# Designing a nanobody against a Clostridium DUF5348 protein

The target is a DUF5348 domain-containing protein from Clostridium.

Target sequence: MNKKYIKAKLTTEKTLGMLNNIRKIASVYEFEDKQVYKALENVIESIEDFINEIEYYSKSAEVGKLYINSNGRYELNSKELYSGYPIEVYNEEYGEWNAGRIEYSNKYGGYYFYNCDEEHFALNDGMKARIRG

Starting nanobody, numbered sequentially rather than by an antibody scheme: QVQLQESGGGLVQAGGSLRLSCAASGTGFIINRMGWYRQAPGKEREFVATIGRTGRTDYADSVKGRFTISRDNAKNTVYLQMNSLKPEDTAVYYCAVTNGGYGAFPYVIPYWGQGTQVTVSS

Predicted starting complex, target first:
Amino acid sequence: MNKKYIKAKLTTEKTLGMLNNIRKIASVYEFEDKQVYKALENVIESIEDFINEIEYYSKSAEVGKLYINSNGRYELNSKELYSGYPIEVYNEEYGEWNAGRIEYSNKYGGYYFYNCDEEHFALNDGMKARIRG
Amino acid sequence: QVQLQESGGGLVQAGGSLRLSCAASGTGFIINRMGWYRQAPGKEREFVATIGRTGRTDYADSVKGRFTISRDNAKNTVYLQMNSLKPEDTAVYYCAVTNGGYGAFPYVIPYWGQGTQVTVSS
């Protein structure tokens, strides 16, 4: 990950602190105050999401292959994965990592890769994947 | 200690509606994400919906267009309006809340409720 994103995180954390202080003390009695306060809350939530994305992707990745265990759950390097667990799966066709999470649905015959931005797909034994931590 | 109390479950015929509620108490923190998972007998816990502090929502494909999540921040309460119910929606529905500010709810371990049974008869 480019080191400029670490700098952006540090800068944004300072801004978040300042915005949180304003949110704590700001008046919301006027109609205009209420509208701006809503916008402020949206900005703060987006900033928190940005910081969390940088923190998550700054973590070391552990690469392995997915295998389903006797409980019907996938494991990566002996770590059992549950619904909602963040995971990255390698797309062999395009030579790209896809980010998402593991979820469960009968539509996919069980556990599948939930992609928030692109199409979901069923998980299979031997898929190249990685988890961070 | 966080306490989550689900309510609103019950028995309903297919095509019917139910509204689930979950009130959170005993939190020493601001709840950033609230949501619902469900678990049918012999199945794994399945994501249903989440809602952020500002009202940003995410839904499982199987419930989009039928279920609506909402929250009341003053009451620390999350709601799930379930319409056009199908027998496949039969499960114990679990409320989940997190003190994390992280994106999608599943990136942190949430606090779980005890669950409320929803049964949809054909």
């Amino acid at each position: 990950m480019n080191k400029k994103y670490i700098k952006a995180k540090l800068t944004t954390e300072k801004t978040l602190g300042m915005l949180n202080n304003i949110r704590k003390i700001a008046s919301v009695y006027e109609f205009e105050d209420k509208q701006v306060y809503k916008a402020l809350e949206n900005v703060i939530e987006s900033i928190e999401d940005f910081i969390n994305e940088i923190e998550y992707y700054s973590k070391s990745a552990e690469v392995g292959k997915l295998y389903i265990n006797s409980n019907g759950r996938y494991e990566l390097n002996s770590k059992e994965l549950y619904s909602g667990y963040p995971i990255e799966v390698y797309n062999e066709e395009y030579g790209e990592w896809n980010a998402g999470r593991i979820e469960y649905s009968n539509k996919y015959g069980g556990y599948y890769f939930y992609n928030c931005d692109e199409e979901h797909f069923a998980l299979n034994d031997g898929m190249k994947a990685r988890i961070r931590g | 200690q966080v306490q989550l109390q689900e309510s609103g479950g019950g028995l309903v015929q297919a095509g019917g509606s139910l509204r689930l509620s979950c009130a959170a108490s005993g939190t020493g923190f601001i709840i950033n994400r609230m949501g619902w998972y469900r678990q049918a007998p012999g199945k794994e816990r399945e994501f249903v919906a989440t809602i952020g502090r500002t009202g940003r929502t995410d839904y499982a494909d199987s419930v989009k267009g039928r279920f609506t999540i909402s929250r009341d921040n003053a009451k620390n309460t999350v709601y799930l309006q379930m319409n056009s119910l199908k027998p496949e929606d039969t499960a114990v529905y679990y409320c989940a809340v997190t003190n994390g500010g992280y994106g999608a709810f599943p990136y942190v371990i949430p606090y779980w409720g005890q669950g409320t049974q929803v049964t949809v008869s054909s």

Every structure and outcome here is a computed prediction, and none comes from measuring binding.

## 1. P106G

What happens when CDR3 of the nanobody receives the replacement P106G?

The candidate is predicted to bind more tightly than the starting design and becomes the current lead. Proline rests against target G84 and R101, whereas glycine only grazes these and P86. The nanobody repositions: its F47 meets target Y114, its Y102 meets target P86, and its F105 backbone hydrogen-bonds to target R101. Removing the rigid proline ring may let the loop settle differently against the target's strands.

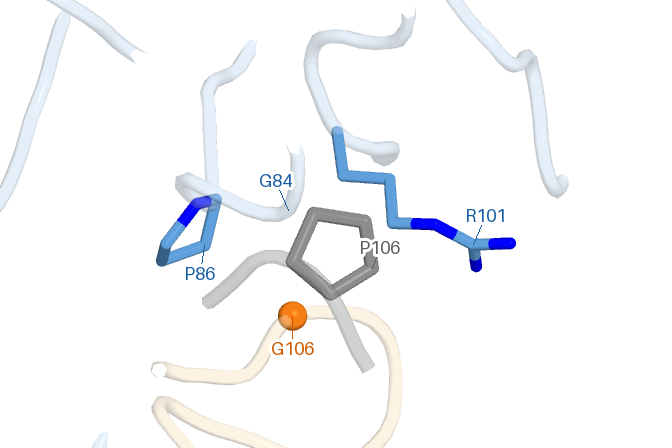
P106G beside target G84, P86 and R101, with the old binder laid onto the new pose, the old side chain gray, the new one orange and target residues blue. Only one of the repeated predictions is pictured each time, with dashes for its possible hydrogen bonds; a bond that most other predictions lack is treated as absent in the text.

## 2. R53S

How does R53S, in CDR2, compare with the current lead?

Weaker binding is predicted, so R53 stays. Arginine forms a salt bridge with target E48 and a backbone hydrogen bond to target E45, though it lies near the positive target R23. Serine offers just a hydrogen bond to E48. The pose moves, and binder T54 loses contacts with target N42 and E45, although binder Y107 gains target E53 and Y56. Pairing with this acidic helix seems worth the nearby like charge.

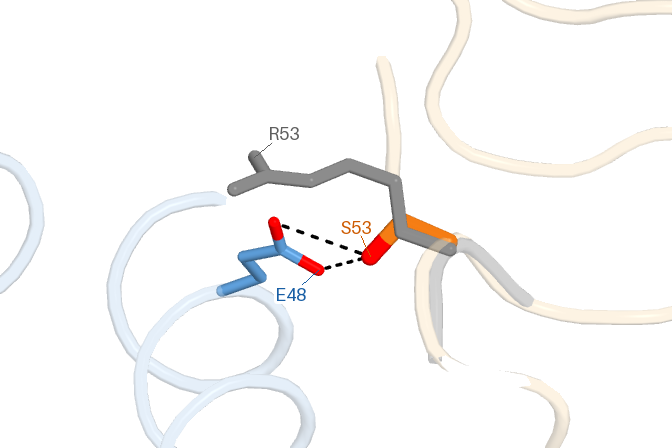
R53S beside target E48, with the old binder laid onto the new pose.

## 3. D58V

What does the CDR2 replacement D58V do?

This candidate is predicted to bind more weakly and is dropped. Aspartate makes a salt bridge with target R101 and both touches and hydrogen-bonds to target Y114. Valine, which has no charge or polar group, merely brushes Y114. Other contacts come and go, including a new salt bridge from binder R33 to target E45, but they apparently do not make up for the loss.

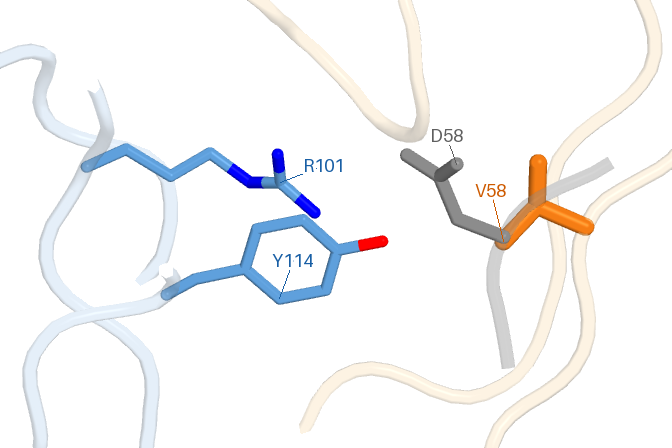
D58V with target R101 and Y114.

## 4. R56I

Also in CDR2, what follows from R56I?

The nanobody is predicted to bind more weakly, and the current lead stands. Arginine pairs with D49 on the target's helix, while isoleucine finds no lasting partner. The pose changes, and binder D58 and F105 both lose their bonds to target R101. A long, positive side chain here probably helps hold the wider interface in place.

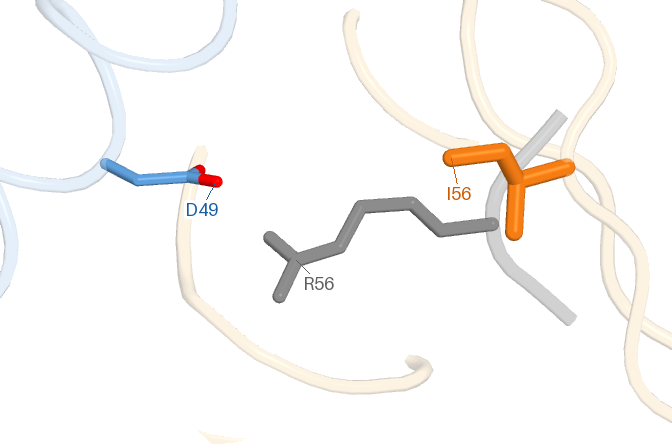
R56I with target D49.

## 5. Y59S and G103N

How does the nanobody fare with Y59S in CDR2 and G103N in CDR3?

Together they are predicted to weaken binding, and neither is kept. Binder Y59 lightly touches target Y114, a contact that serine lacks. Binder G103 skims target N52 and Y56, while asparagine lies against target C116. In the altered pose, the salt bridges from binder R56 to target D49 and from binder D58 to target R101 disappear. Those losses may explain the result, but neither replacement can be singled out.

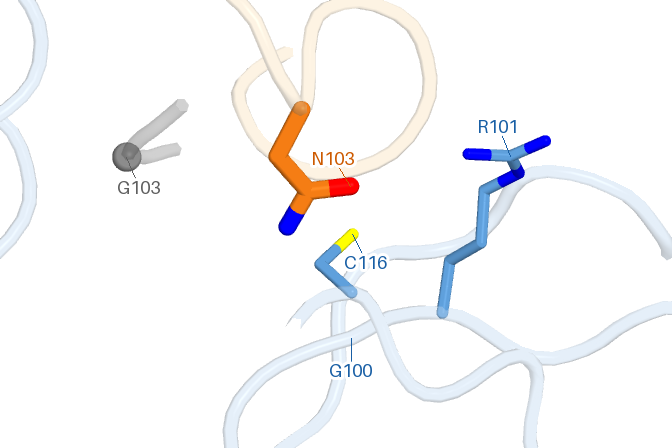
G103N near target G100, R101 and C116, with the old binder laid onto the new pose.

## 6. I30S and F105V

What is the effect of I30S in CDR1 combined with F105V in CDR3?

Predicted binding is about the same, and the current lead is retained. At binder position 30, either residue only just reaches target R23. Binder F105 lies against target A99 and C116 and bonds to target R101 through its backbone; the smaller valine contacts target G100 instead. Neither original side chain looks essential, although opposing effects could cancel.

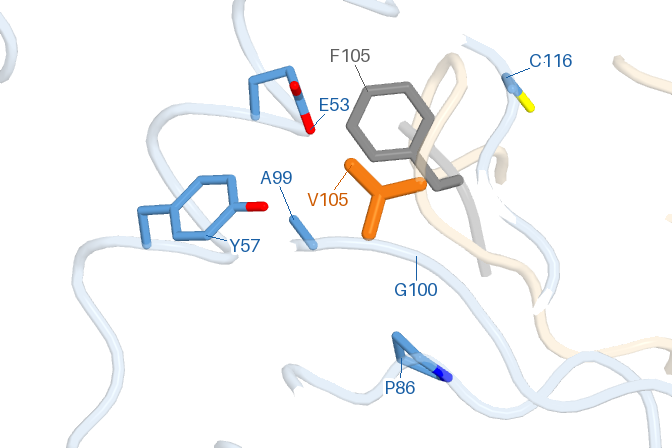
F105V among target E53, Y57, P86, A99, G100 and C116.

## 7. D58L

What happens with D58L in CDR2?

The candidate is predicted to bind far more weakly and is set aside. Leucine resembles aspartate in shape but cannot form its salt bridge to target R101 or its hydrogen bond to target Y114, and it makes only glancing contact with either. The nanobody also shifts, losing its F105 backbone bond to R101 and its Y102 contact with target P86. That wider disturbance may be why leucine costs more than valine.

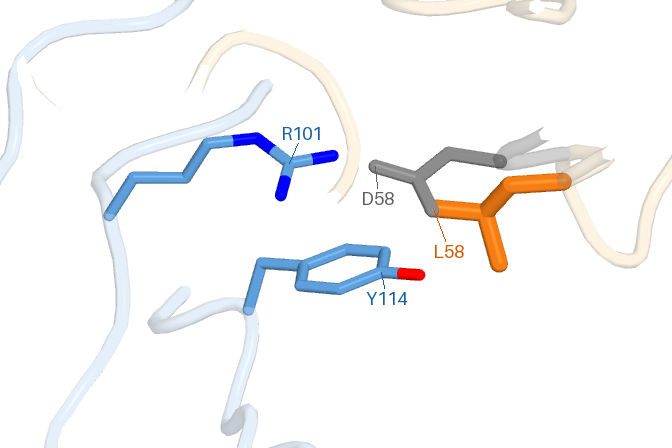
D58L with target R101 and Y114.

## 8. D58M

At the same position, what does D58M bring?

Binding is predicted to be weaker, so aspartate remains. Flexible methionine still lies against target Y114, but the hydrogen bond to it and the salt bridge to target R101 are gone. All three nonpolar replacements fall short, which suggests that this spot rewards aspartate's charge and hydrogen bonding more than simple contact.

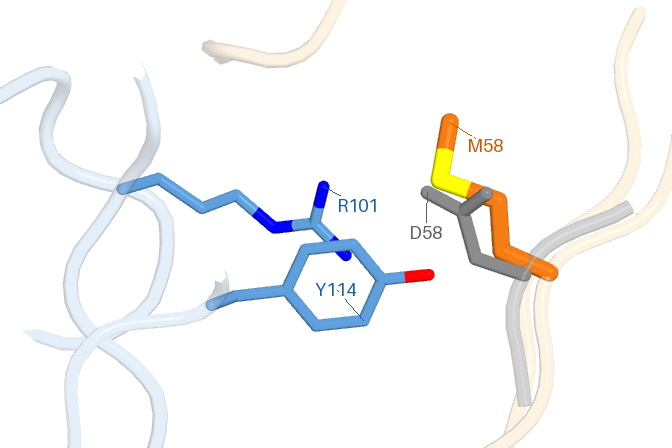
D58M with target R101 and Y114.

## 9. G52S

How does G52S, in CDR2, affect the current lead?

The candidate is predicted to bind more tightly and takes over as the current lead, carrying both P106G and G52S. Glycine sits just within reach of target E45, and serine hydrogen-bonds to it. A small hydroxyl group suits a glutamate partner, and with no other contact changes evident, this bond is the likely source of the gain.

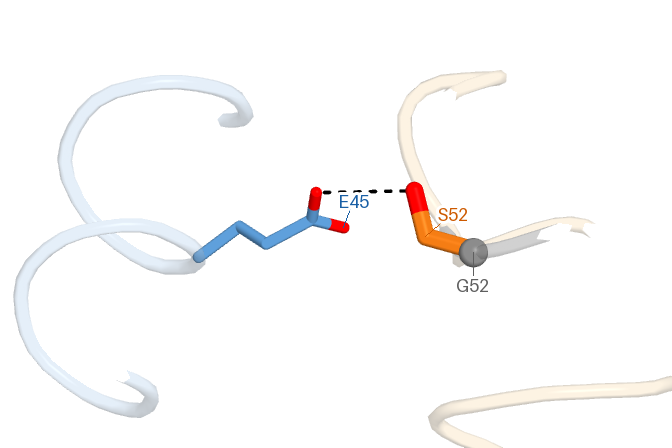
G52S with target E45.

## 10. F105I

What comes of F105I in CDR3?

Little changes in predicted binding, and F105 is kept. In the current lead, phenylalanine contacts target A99, G100 and C116, while isoleucine leans against target Y56 and Y57. One set of contacts seems to substitute for another. Taken with the valine candidate, this suggests that the position accepts several nonpolar shapes.

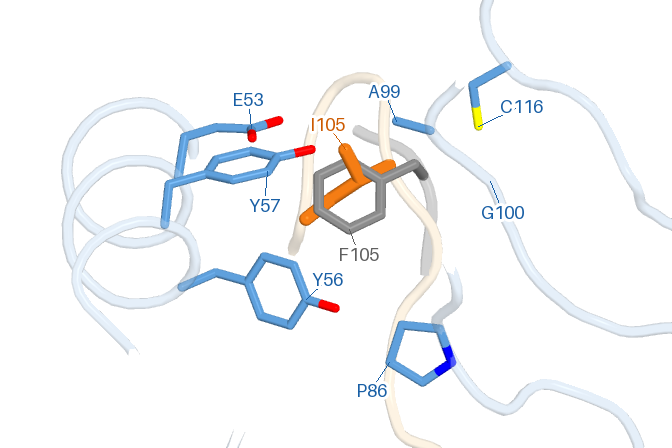
F105I among target E53, Y56, Y57, P86, A99, G100 and C116.

## 11. G106I and Y107R

How do the neighboring CDR3 replacements G106I and Y107R perform?

The pair is predicted to bind about as tightly as the current lead and is not adopted. Where glycine grazes target G84, P86 and R101, isoleucine fits against target G100, R101 and C116. Binder Y107 hydrogen-bonds to target G84, R101 and E103; arginine instead forms a salt bridge with target E53, touches target Y56 and hydrogen-bonds to target Y57. Binder I109 gains target Y85, but binder D58 loses its salt bridge to R101.

The gains and losses appear to balance. Position 106 can evidently hold a bulky residue in this combination, so small size alone may not explain glycine's earlier advantage.

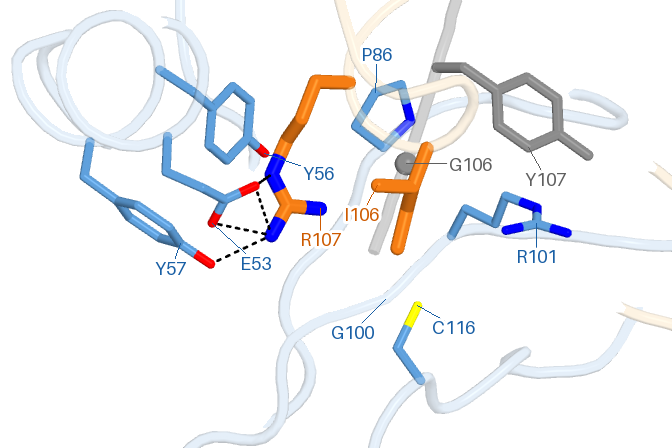
G106I and Y107R among target E53, Y56, Y57, P86, G100, R101 and C116.

## 12. Y102G and G103R

What results from pairing Y102G with G103R in CDR3?

Tighter binding is predicted, and both replacements join the current lead. Binder Y102 has no consistent target contact at this stage, and glycine there lightly touches target D49 and E53. Binder G103 only skims target N52 and E53. Arginine forms a salt bridge with target D117, lies along target C116 and hydrogen-bonds to its backbone, while its own backbone bonds to E53. Binder R33 also gains a salt bridge to target D49, and framework K43 and E44 meet target Y104 and R73, respectively.

Arginine's reach and charge suit the loop carrying D117, and removing tyrosine may give it room. The credit belongs to the pair, since neither is tested alone.

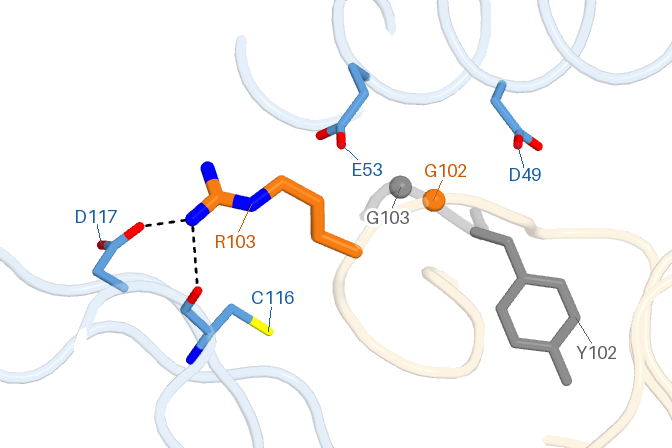
Y102G and G103R near target D49, E53, C116 and D117, with the old binder laid onto the new pose.

## 13. G101L

What does G101L do to CDR3?

This candidate is predicted to bind more weakly and goes no further. Glycine brushes target D49 and N52, while leucine presses against target E48 and N52. Binder F47 gains target Y114, but the salt bridges from binder R33 to D49 and from binder D58 to target R101 are lost. A bulky nonpolar group beside this polar helix surface may disturb the surrounding charge pairs.

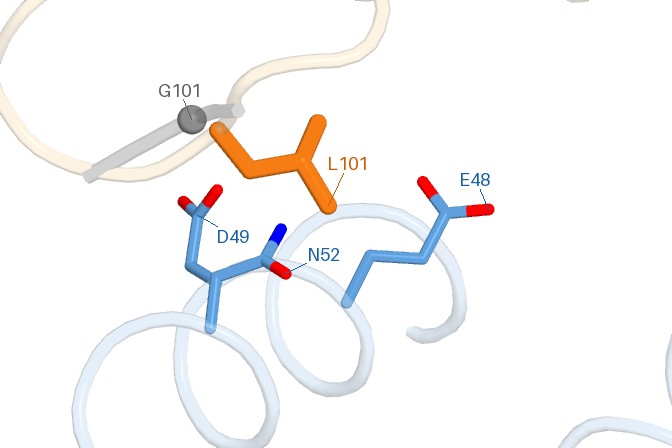
G101L with target E48, D49 and N52.

## 14. S52T

Back in CDR2, how does S52T compare?

Predicted binding is essentially unchanged, so serine stays. Threonine keeps the hydrogen bond to target E45, and the backbone of binder G101 gains one to target N52. The hydroxyl shared by serine and threonine appears to be what counts, with the extra methyl group tolerated.

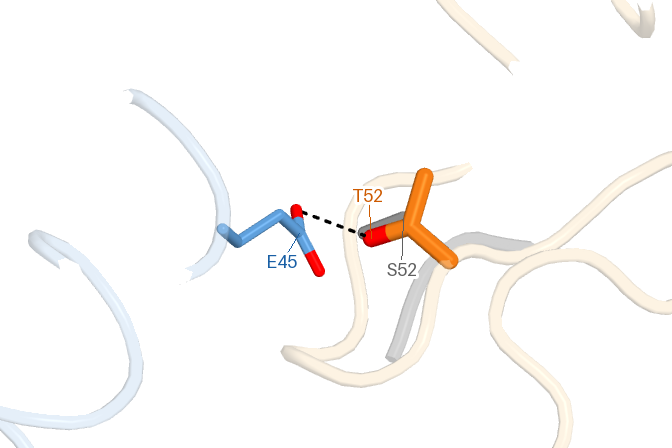
S52T with target E45.

## 15. T98L and G101A

What is the outcome of T98L with G101A, both in CDR3?

The candidate is predicted to bind about as well as the current lead, and neither replacement is carried forward. Binder position 98 has no stable target contact with either residue, and alanine at 101 gives up glycine's faint contact with target D49 and N52. Binder R33 loses its salt bridge to D49, while the framework trades contacts with target R73 and S83 for new ones with target Y104, N106 and Y114. In this pairing alanine seems easier to accommodate than leucine, perhaps because it is smaller.

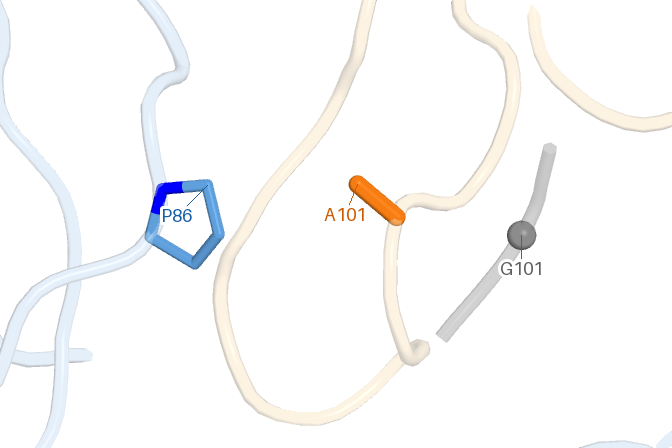
G101A with target P86, with the old binder laid onto the new pose.

## What the target wants from a binder

The best design is candidate 12, which carries G52S, Y102G, G103R and P106G. It is predicted to bind far more tightly than the starting nanobody, with moderate confidence in the modelled interface.

Final sequence: QVQLQESGGGLVQAGGSLRLSCAASGTGFIINRMGWYRQAPGKEREFVATISRTGRTDYADSVKGRFTISRDNAKNTVYLQMNSLKPEDTAVYYCAVTNGGGRAFGYVIPYWGQGTQVTVSS

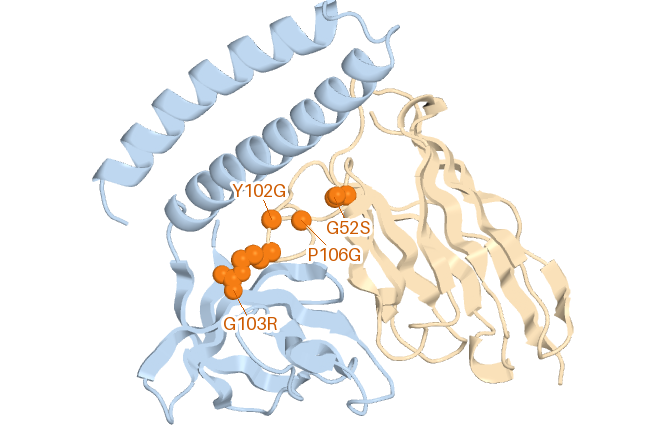
The final complex, with the target pale blue, the binder pale orange and the side chains that differ from the start as orange spheres.

Along the target's acidic helix, the predictions favor positive charges and hydroxyl groups. In the final design, binder R53 pairs with target E41 and E48, binder R56 with E45, and binder R33 with D49. Binder T54 hydrogen-bonds to target N42 and E45, and either serine or threonine at binder position 52 adds a bond to E45.

Beside target R101 and Y114, the predictions favor aspartate at binder position 58. The framework extends the interface, with binder Y37 and F47 against target E103, binder E44 paired with target R73, and binder D61 with target K107, though none of these positions is varied here.

In CDR3, the favored arrangement is glycine rather than proline at 106, a small residue at 101, and glycine at 102 together with an arginine at 103 that reaches target D117. Position 105 tolerates different nonpolar side chains. The predictions argue against nonpolar residues at binder position 58, against exchanging the arginines at 53 and 56 for serine and isoleucine, and against leucine at 101, where added contact comes at the expense of salt bridges.